# Side-chain recognition between a minibinder and a DUF4019 domain

The binder covers a mixed surface on its target, a DUF4019 domain-containing protein from Gammaproteobacteria. A helix and neighbouring strands bring nonpolar side chains together, with amides, charged groups and exposed backbone around them. The 94-residue minibinder meets this surface mainly through its third and fourth helices. Every structure and effect on binding described here is computed, not measured.

Target sequence: MKLKILISTILFLVSFESFAYQKEIDKFFKLYEEGRIVEAVDSIYSTNKWMSNKSDEIQNVKTQMQNLQTLVGEYHGKVKLGEESLEDRLTYISYLTMFERQPVRLEFVFYRPKDKWIIYSYSFDDNIDEELIDFSRKKIVGRMEGS

Starting binder sequence: GPVTIEEAERLLERVRRREMDYPDFEAVQRAGERVLEQARDGSPELRERLEIQIAVLRQALENRDSGDENQRRMLRFAAREVLLSMLELLREAQ

Folding the sequences together gives this model.
Amino acid sequence: MKLKILISTILFLVSFESFAYQKEIDKFFKLYEEGRIVEAVDSIYSTNKWMSNKSDEIQNVKTQMQNLQTLVGEYHGKVKLGEESLEDRLTYISYLTMFERQPVRLEFVFYRPKDKWIIYSYSFDDNIDEELIDFSRKKIVGRMEGS
Amino acid sequence: GPVTIEEAERLLERVRRREMDYPDFEAVQRAGERVLEQARDGSPELRERLEIQIAVLRQALENRDSGDENQRRMLRFAAREVLLSMLELLREAQ
């Protein structure tokens, strides 16, 4: 009885800390979906005080994110693809974002040097379709060979 | 000579395979501008979309020395969309 309660309490506390970076990502998407794209980018980079030294790079990301809908059409939503962590210190989180003319993958990497999660890397790319095709081809061949 | 559907399709495949360097992206920008000249009577909405997309590609090319991996991704996004819009206009003109 007491050991099961203690283990449950510990698991609950750990789960709370694991949600901290997701809260920042949710804020990013809320702002982005409201059309406040510059603020969405600022909200992610503001988690890391060391990013203040990279103002030109952050400005380029803002311009790129503003231009994305111009290039590929209206945003229609997102789907979380997954997340993977190294030792609860470096976490990769991936989203598929759906635009009118093509999908775009948004990638967040958060880092926890001490007690807080800060943005380490933010990026977008258009390679998810080639990865899906490559994976699917390998899976089909493996199934044909009996795995 | 004029930009052809086959030429635009070959360029699009090279973008998809990530085989383009900076001169190639510049060639896509110029090809887009030439298609606007070739398809003066094309759909105004398609022409306007292509014009805006070329401007984004040009802006990305002007910033090529940023060293940012996202800048390279933006070049590919912009080139891909320019080529797709070019193809729509070229196919419309047939």
């Amino acid at each position: 009885m007491k050991l099961k309660i203690l283990i449950s309490t510990i698991l609950f506390l750990v789960s709370f800390e694991s949600f901290a970076y997701q809260k920042e990502i949710d804020k990013f998407f809320k702002l982005y979906e409201e059309g406040r794209i510059v603020e969405a980018v600022d909200s992610i980079y503001s988690t890391n005080k060391w990013m203040s030294n990279k103002s030109d790079e952050i400005q380029n990301v803002k311009t790129q994110m503003q231009n994305l809908q111009t290039l590929v059409g209206e945003y229609h939503g997102k789907v979380k693809l997954g997340e993977e962590s190294l030792e609860d210190r470096l976490t990769y989180i991936s989203y598929l974002t759906m635009f009118e003319r093509q999908p775009v993958r948004l990638e967040f990497v958060f880092y926890r040097p001490k007690d807080k999660w800060i943005i380490y890397s933010y990026s977008f790319d258009d390679n998810i379709d080639e990865e899906l095709i490559d994976f699917s081809r390998k899976k089909i061949v493996g199934r044909m060979e009996g795995s | 000579g004029p930009v052809t559907i086959e030429e635009a399709e070959r360029l699009l495949e090279r973008v998809r395979r990530r085989e383009m360097d900076y001169p190639d992206f510049e060639a896509v920008q110029r090809a887009g501008e030439r298609v606007l000249e070739q398809a003066r009577d094309g759909s105004p909405e398609l022409r306007e979309r292509l014009e805006i997309q070329i401007a984004v590609l040009r802006q990305a090319l002007e910033n090529r020395d940023s060293g940012d991996e996202n800048q390279r991704r933006m070049l590919r996004f912009a080139a891909r969309e320019v080529l797709l819009s070019m193809l729509e206009l070229l196919r419309e003109a047939q």

Each candidate is made from the incumbent, the best design so far, and compared with it.

## 1. Gln71 to Tyr

Binder Gln71, on helix 4, hydrogen-bonds to target Gln64. With Tyr in its place, the candidate ranks lower, and the starting design remains the incumbent. The tyrosine cannot be placed reliably, so contacts do not explain the result.

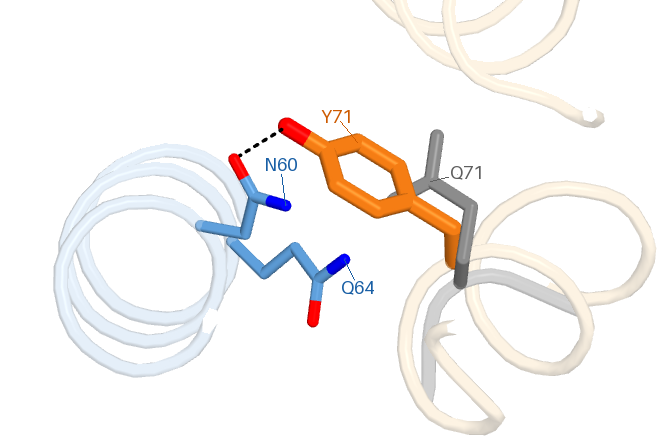
Gln71 to Tyr near target Asn60 and Gln64, with the old side chain gray, the new one orange and target residues blue. Only one of the repeated predictions is pictured each time, with dashes for its possible hydrogen bonds; the text follows the consensus of the predictions, so the two can differ.

## 2. Phe77 to Ile

Binder Phe77, on helix 4, lies against target Gln102, Val104, Phe124, Asp125 and Asp126. Changing it to Ile is predicted to strengthen binding greatly, and the candidate becomes the incumbent.

Ile77 keeps contact with target Phe124 and Asp126 and also reaches Leu71. A compact aliphatic group probably fits between the target's helix and strand better than a broad ring.

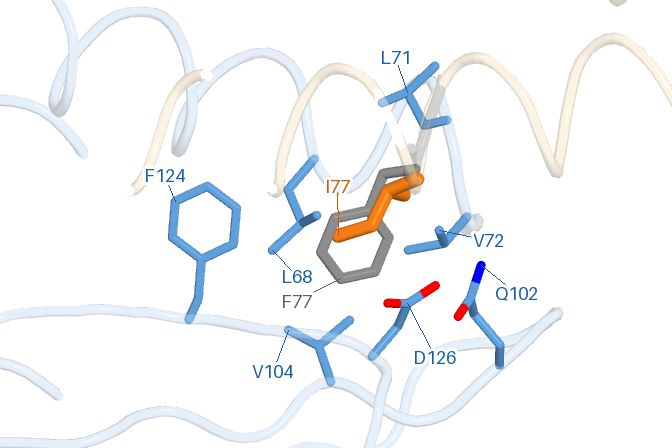
Phe77 to Ile among target Leu71, Val104, Phe124 and Asp126.

## 3. Asn70 to Val and Glu81 to Phe

Both edits fall on helix 4. Asn70 hydrogen-bonds to the target backbone at Tyr122 and Phe124. Glu81 touches target Leu71 and Val72, pairs with Arg101 and hydrogen-bonds to Gln102. The candidate is predicted to bind more weakly and is set aside.

Both replacements still touch the target, but neither side chain can form hydrogen bonds. Lost polar contacts at either site could account for the decline.

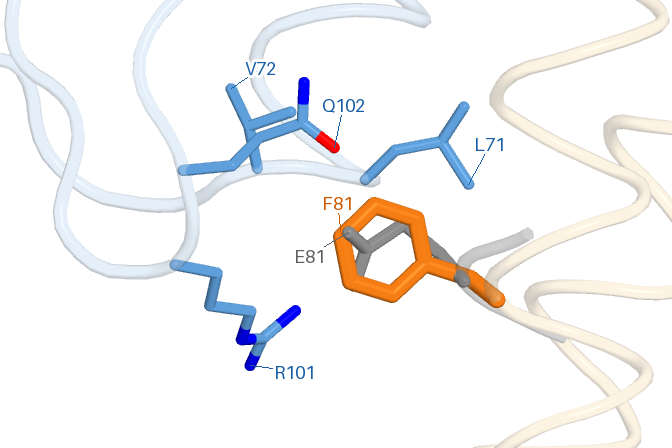
Glu81 to Phe beside target Leu71, Val72, Arg101 and Gln102.

## 4. Arg73 to Gln and Glu81 to Arg

On helix 4, Arg73 rests on target Phe124 and Asp125 and bonds to the Phe124 backbone, while Glu81 forms its salt bridge with target Arg101. This candidate ranks higher, and both edits carry forward.

Gln73 keeps the packing without the backbone bond. Arg81 loses the bridge but retains target Leu71, Val72 and Gln102. Nearby, binder Arg80 gains salt bridges with target Asp126 and Asp129, which may compensate. Neither edit can be credited alone.

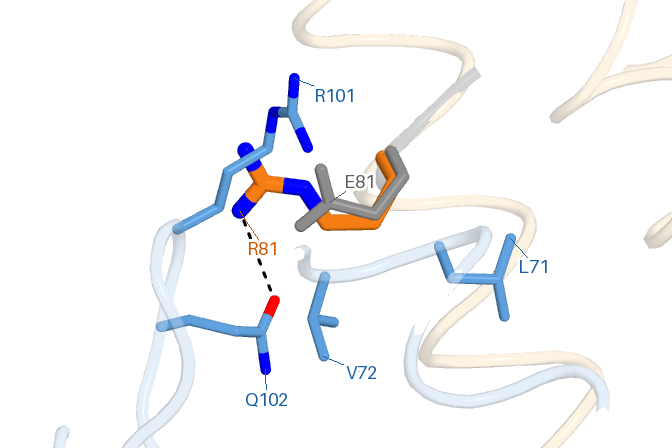
Glu81 to Arg beside target Leu71, Val72, Arg101 and Gln102.

## 5. Ile52 to Ala and Arg81 to Gln

Ile52, on helix 3, only grazes target Thr70. Binder Arg81 lies against target Leu71, Val72 and Arg101 and bonds to Gln102. The pair of edits is predicted to be advantageous, giving a new incumbent.

Ala52 remains peripheral. Gln81 preserves the nonpolar contacts and the hydrogen bond, and binder Arg80 trades its salt bridges for a bond to target Gln102. A neutral amide may help by removing a positive charge next to target Arg101, although its effect is not isolated.

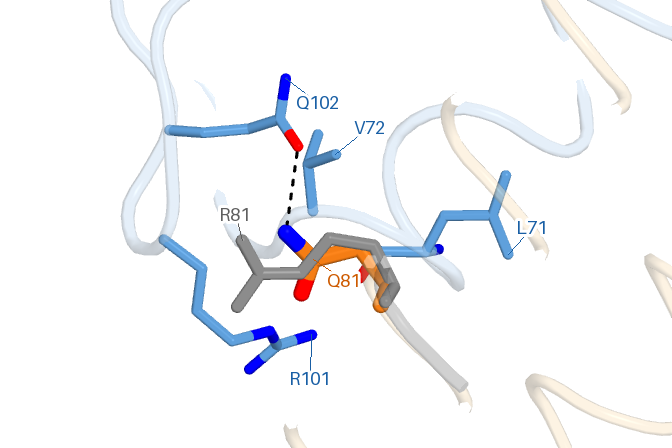
Arg81 to Gln with target Leu71, Val72, Arg101 and Gln102.

## 6. Gln59 to Leu and Asn70 to Ala

Gln59, on helix 3, hydrogen-bonds to target Asn67, and binder Asn70 holds the backbone of the target strand. By the model, the candidate is less likely to bind, so the incumbent stays.

Leu59 and Ala70 make only glancing contacts. Both candidates that remove Asn70 lose ground, which suggests that its backbone bonds matter, though each carries a second edit.

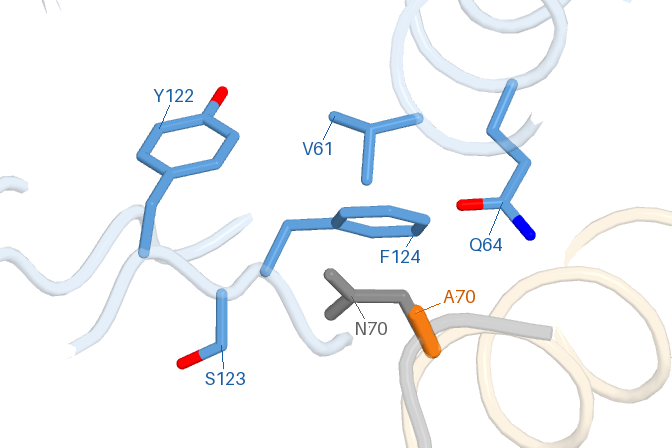
Asn70 to Ala near target Gln64, Tyr122, Ser123 and Phe124.

## 7. Val56 to Tyr and Met74 to Leu

Val56, on helix 3, sits against target Asn67, Thr70 and Leu71. Met74, on helix 4, spans target Gln64 and Phe124. Together the edits are predicted to be severely damaging, and neither is kept.

Leu74 has the same partners as the methionine. Tyr56 hydrogen-bonds to target Gln64, while binder Gln59, Gln71 and Arg76 lose their polar links. The large ring may disturb its neighbours, or branched leucine may fit less well than flexible methionine.

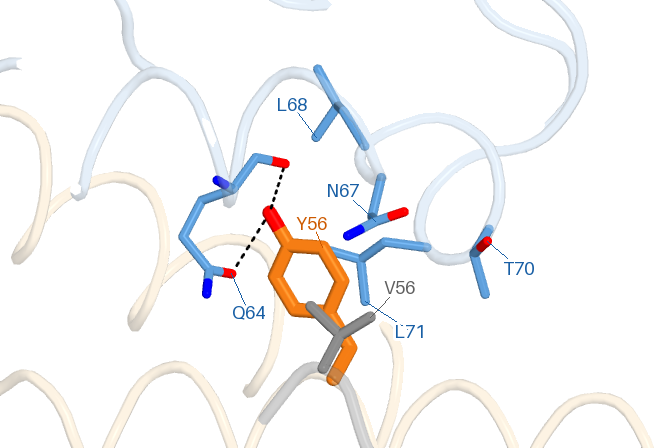
Val56 to Tyr against target Gln64, Asn67, Thr70 and Leu71.

## 8. Asp68 to Leu and Arg76 to Ile

Asp68, in a binder loop, brushes target Gln64, and Arg76, on helix 4, forms a salt bridge with target Asp126. The candidate ranks about level with the incumbent, which is retained.

Leu68 has no lasting contact, and Ile76 scarcely reaches Asp126. Binder Arg80 takes up a bridge to that aspartate, perhaps covering the loss.

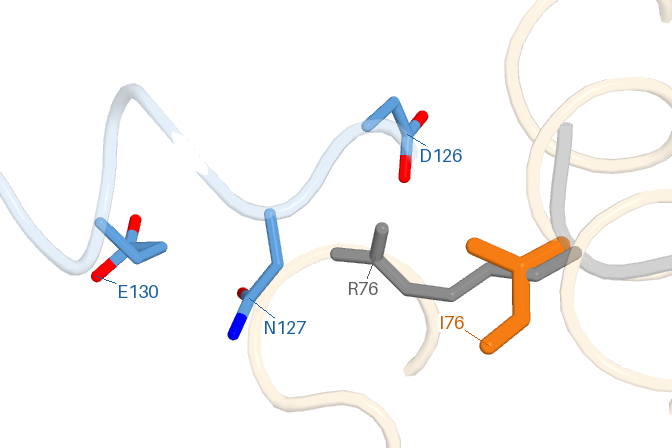
Arg76 to Ile near target Asp126, Asn127 and Glu130.

## 9. Arg76 to Asp and Arg80 to His

These arginines sit a turn apart on helix 4, engaging target Asp126 and Gln102 respectively. Replacing both is predicted to weaken binding, and the incumbent holds.

Asp76 finds no stable partner, and His80 only skims the target. Removing both positive charges and adding a carboxylate plausibly suits the acidic patch around target Asp126 poorly.

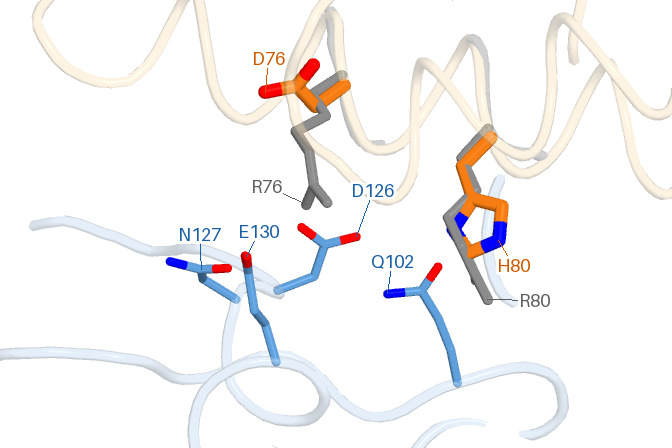
Arg76 to Asp and Arg80 to His facing target Gln102, Asp126, Asn127 and Glu130.

## 10. Ile77 to Gln and Arg80 to Ile

On helix 4, Ile77 nestles against target Leu71, Phe124 and Asp126, while Arg80 hydrogen-bonds to target Gln102. The candidate ranks far lower and is dropped.

Gln77 bonds to Gln102 but gives up the isoleucine's packing, and Ile80 hardly meets the target. Losing nonpolar contact at the centre of the interface is a likely cause, though the edit at 80 may contribute.

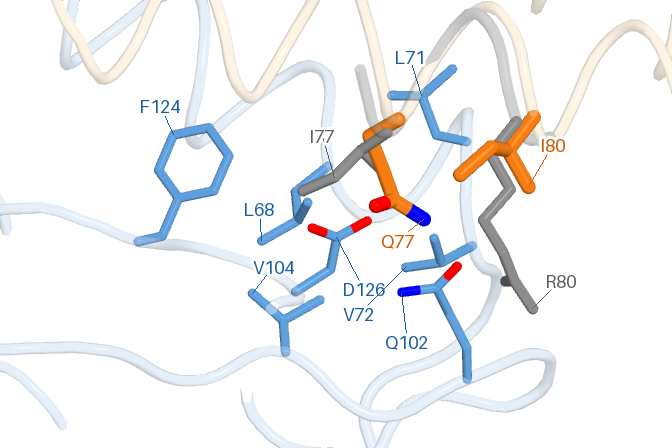
Ile77 to Gln and Arg80 to Ile with target Leu71, Gln102, Phe124 and Asp126.

## 11. Gln53 to Val and Ile77 to His

Gln53, on helix 3, touches target Leu71 and hydrogen-bonds to its backbone. Binder Ile77 meets the same leucine from helix 4. The candidate is predicted to bind much more weakly, leaving the incumbent in place.

Val53 keeps the contact without the bond. His77 bonds to target Gln102 and touches Phe124 and Asp126, but misses Leu71. Phe, Gln and His at binder position 77 all lack that leucine contact, which may be what distinguishes Ile.

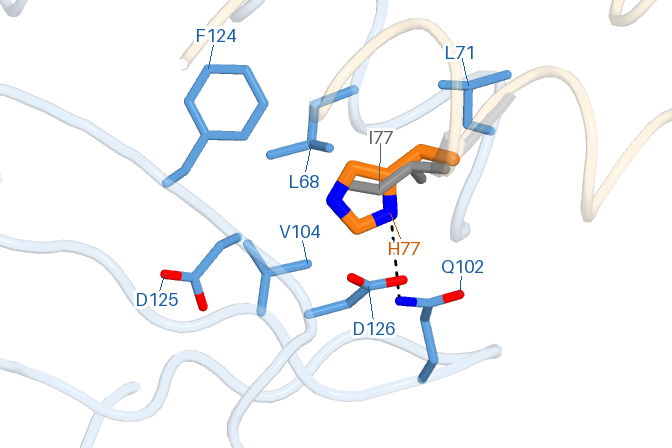
Ile77 to His among target Leu71, Gln102, Phe124 and Asp126.

## 12. Gln71 to Ile and Gln73 to Asn

On helix 4, Gln71 bonds to target Gln64, and Gln73 lies over target Phe124 and Asp125. The edits are predicted to be tolerated, but bring no clear gain and are not adopted.

Ile71 loses the hydrogen bond, while binder Asp68 gains one to Gln64. Asn73 keeps its packing and adds a bond to the Phe124 backbone. These exchanges may roughly cancel.

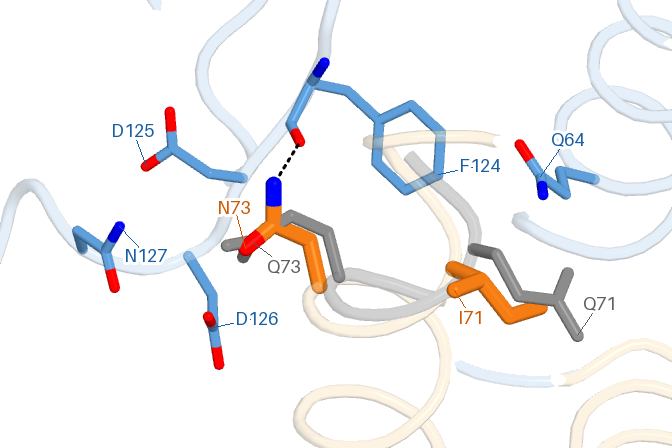
Gln71 to Ile and Gln73 to Asn near target Gln64, Phe124 and Asp125.

## 13. Ala78 to Ile and Arg80 to Lys

Ala78, on helix 4, presents its methyl group to target Leu71, and binder Arg80 bonds to target Gln102. The model makes this candidate far less likely to bind, and it goes no further.

Lys80 forms salt bridges with target Asp126 and Asp129. Ile78 still touches Leu71, but binder Ile77 and Gln81 no longer do. Extra bulk at 78 probably props them away from the leucine, although the two edits are not separated.

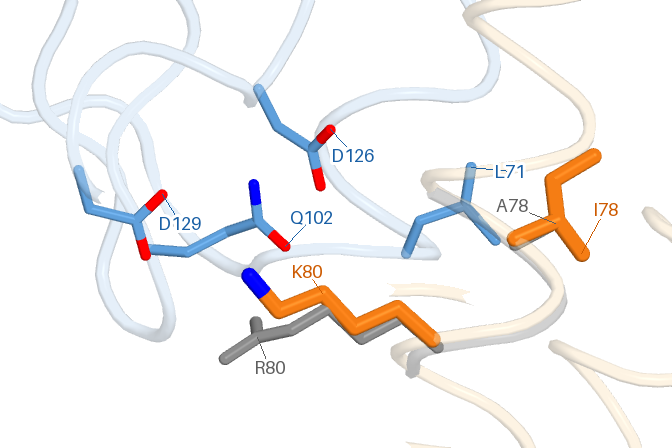
Ala78 to Ile and Arg80 to Lys with target Leu71, Gln102, Asp126 and Asp129.

## 14. Arg16 to Lys and Asp65 to Asn

Arg16, on helix 1, forms a salt bridge with target Glu130. Asp65, in a binder loop, has no consistent partner. Predicted binding is essentially unchanged, and the incumbent remains.

Lys16 only brushes Glu130, and Asn65 lightly meets target Asp56 and Asn60. The outlying bridge seems dispensable, possibly because binder Arg80 now pairs with target Asp126 and Asp129.

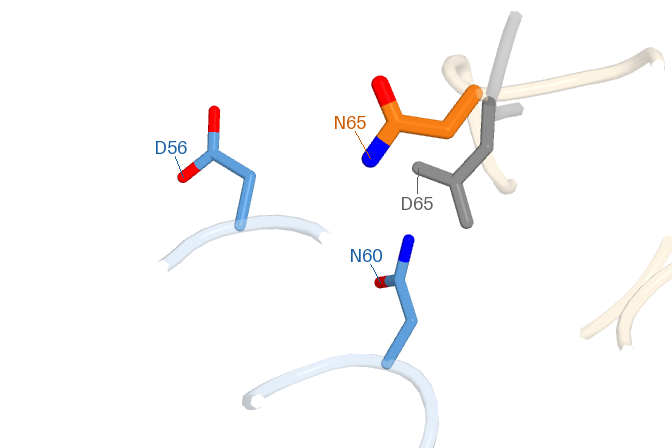
Asp65 to Asn near target Asp56 and Asn60.

## 15. Gln71 to Thr and Arg80 to Trp

From helix 4, Gln71 and Arg80 hydrogen-bond to target Gln64 and Gln102 respectively. The candidate ranks about the same and does not displace the incumbent.

Thr71 preserves its bond, whereas Trp80 makes only slight contact with Gln102. This apparent latitude at 80 suggests that the large losses in candidates 10 and 13 owe more to positions 77 and 78.

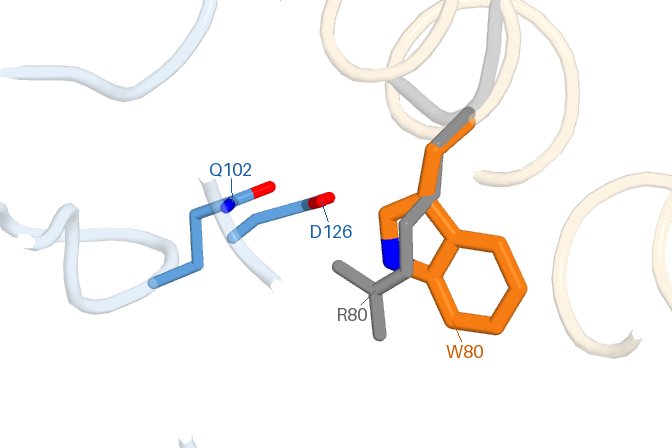
Arg80 to Trp beside target Gln102 and Asp126.

## 16. Asp68 to Ile and Gln81 to Glu

The binder's loop residue Asp68 grazes target Gln64. Gln81, on helix 4, touches target Leu71 and Val72 and bonds to Gln102. The edits are predicted to weaken binding and are not kept.

Ile68 makes no persistent contact. Glu81 retains the glutamine's partners and adds a salt bridge to target Arg101, while binder Arg80 loses its bond to Gln102. The bridge may not repay the cost of stripping water from a carboxylate beside nonpolar residues. Since Leu is tolerated at 68 in candidate 8, position 81 is the likelier cause.

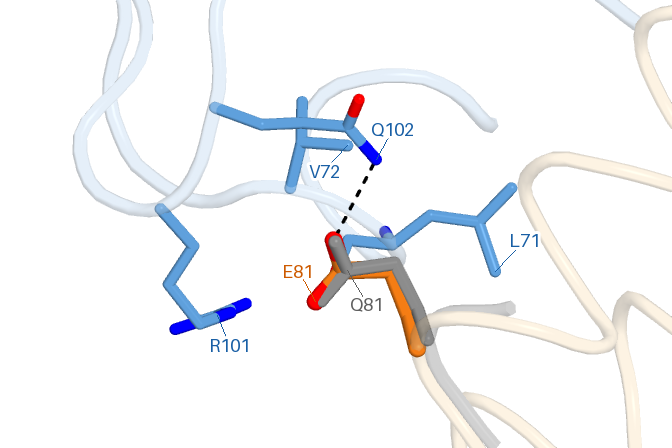
Gln81 to Glu with target Leu71, Val72, Arg101 and Gln102.

## What the target asks of a binder

The best design is candidate 5, which ranks far higher than the start and has a confidently predicted interface. Its net edits are Ile52 to Ala, Arg73 to Gln, Phe77 to Ile and Glu81 to Gln.

Final binder sequence: GPVTIEEAERLLERVRRREMDYPDFEAVQRAGERVLEQARDGSPELRERLEAQIAVLRQALENRDSGDENQRQMLRIAARQVLLSMLELLREAQ

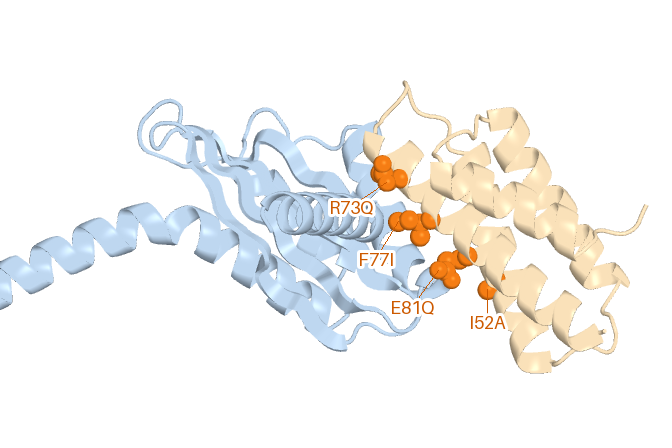
The final complex, with the target pale blue, the binder pale orange and side chains that differ from the start as orange spheres.

The predictions favor a close nonpolar fit around target Leu71 and Phe124. Ile at binder position 77 has the clearest support, as the only gain traced to a single edit. Paired edits point to a small Ala78 beside it, with Val56 and Met74 completing the patch.

Around this core, they favor neutral amides on the binder: Asn70 against the target's strand backbone and Gln81 beside target Gln102, with Gln53 and Gln59 bonding to the target helix. An arginine at 76 or 80 appears useful near target Asp126. Binder positions 16, 65, 68 and 73 seem more permissive, and 71 accepts Thr or Ile.

The changes to avoid, mostly on the evidence of paired edits, are aromatic or polar residues at 77, added bulk at 56 or 78, Tyr at 71, Glu at 81, and nonpolar replacements for Asn70. An added salt bridge or hydrogen bond is not predicted to make up for lost packing against target Leu71.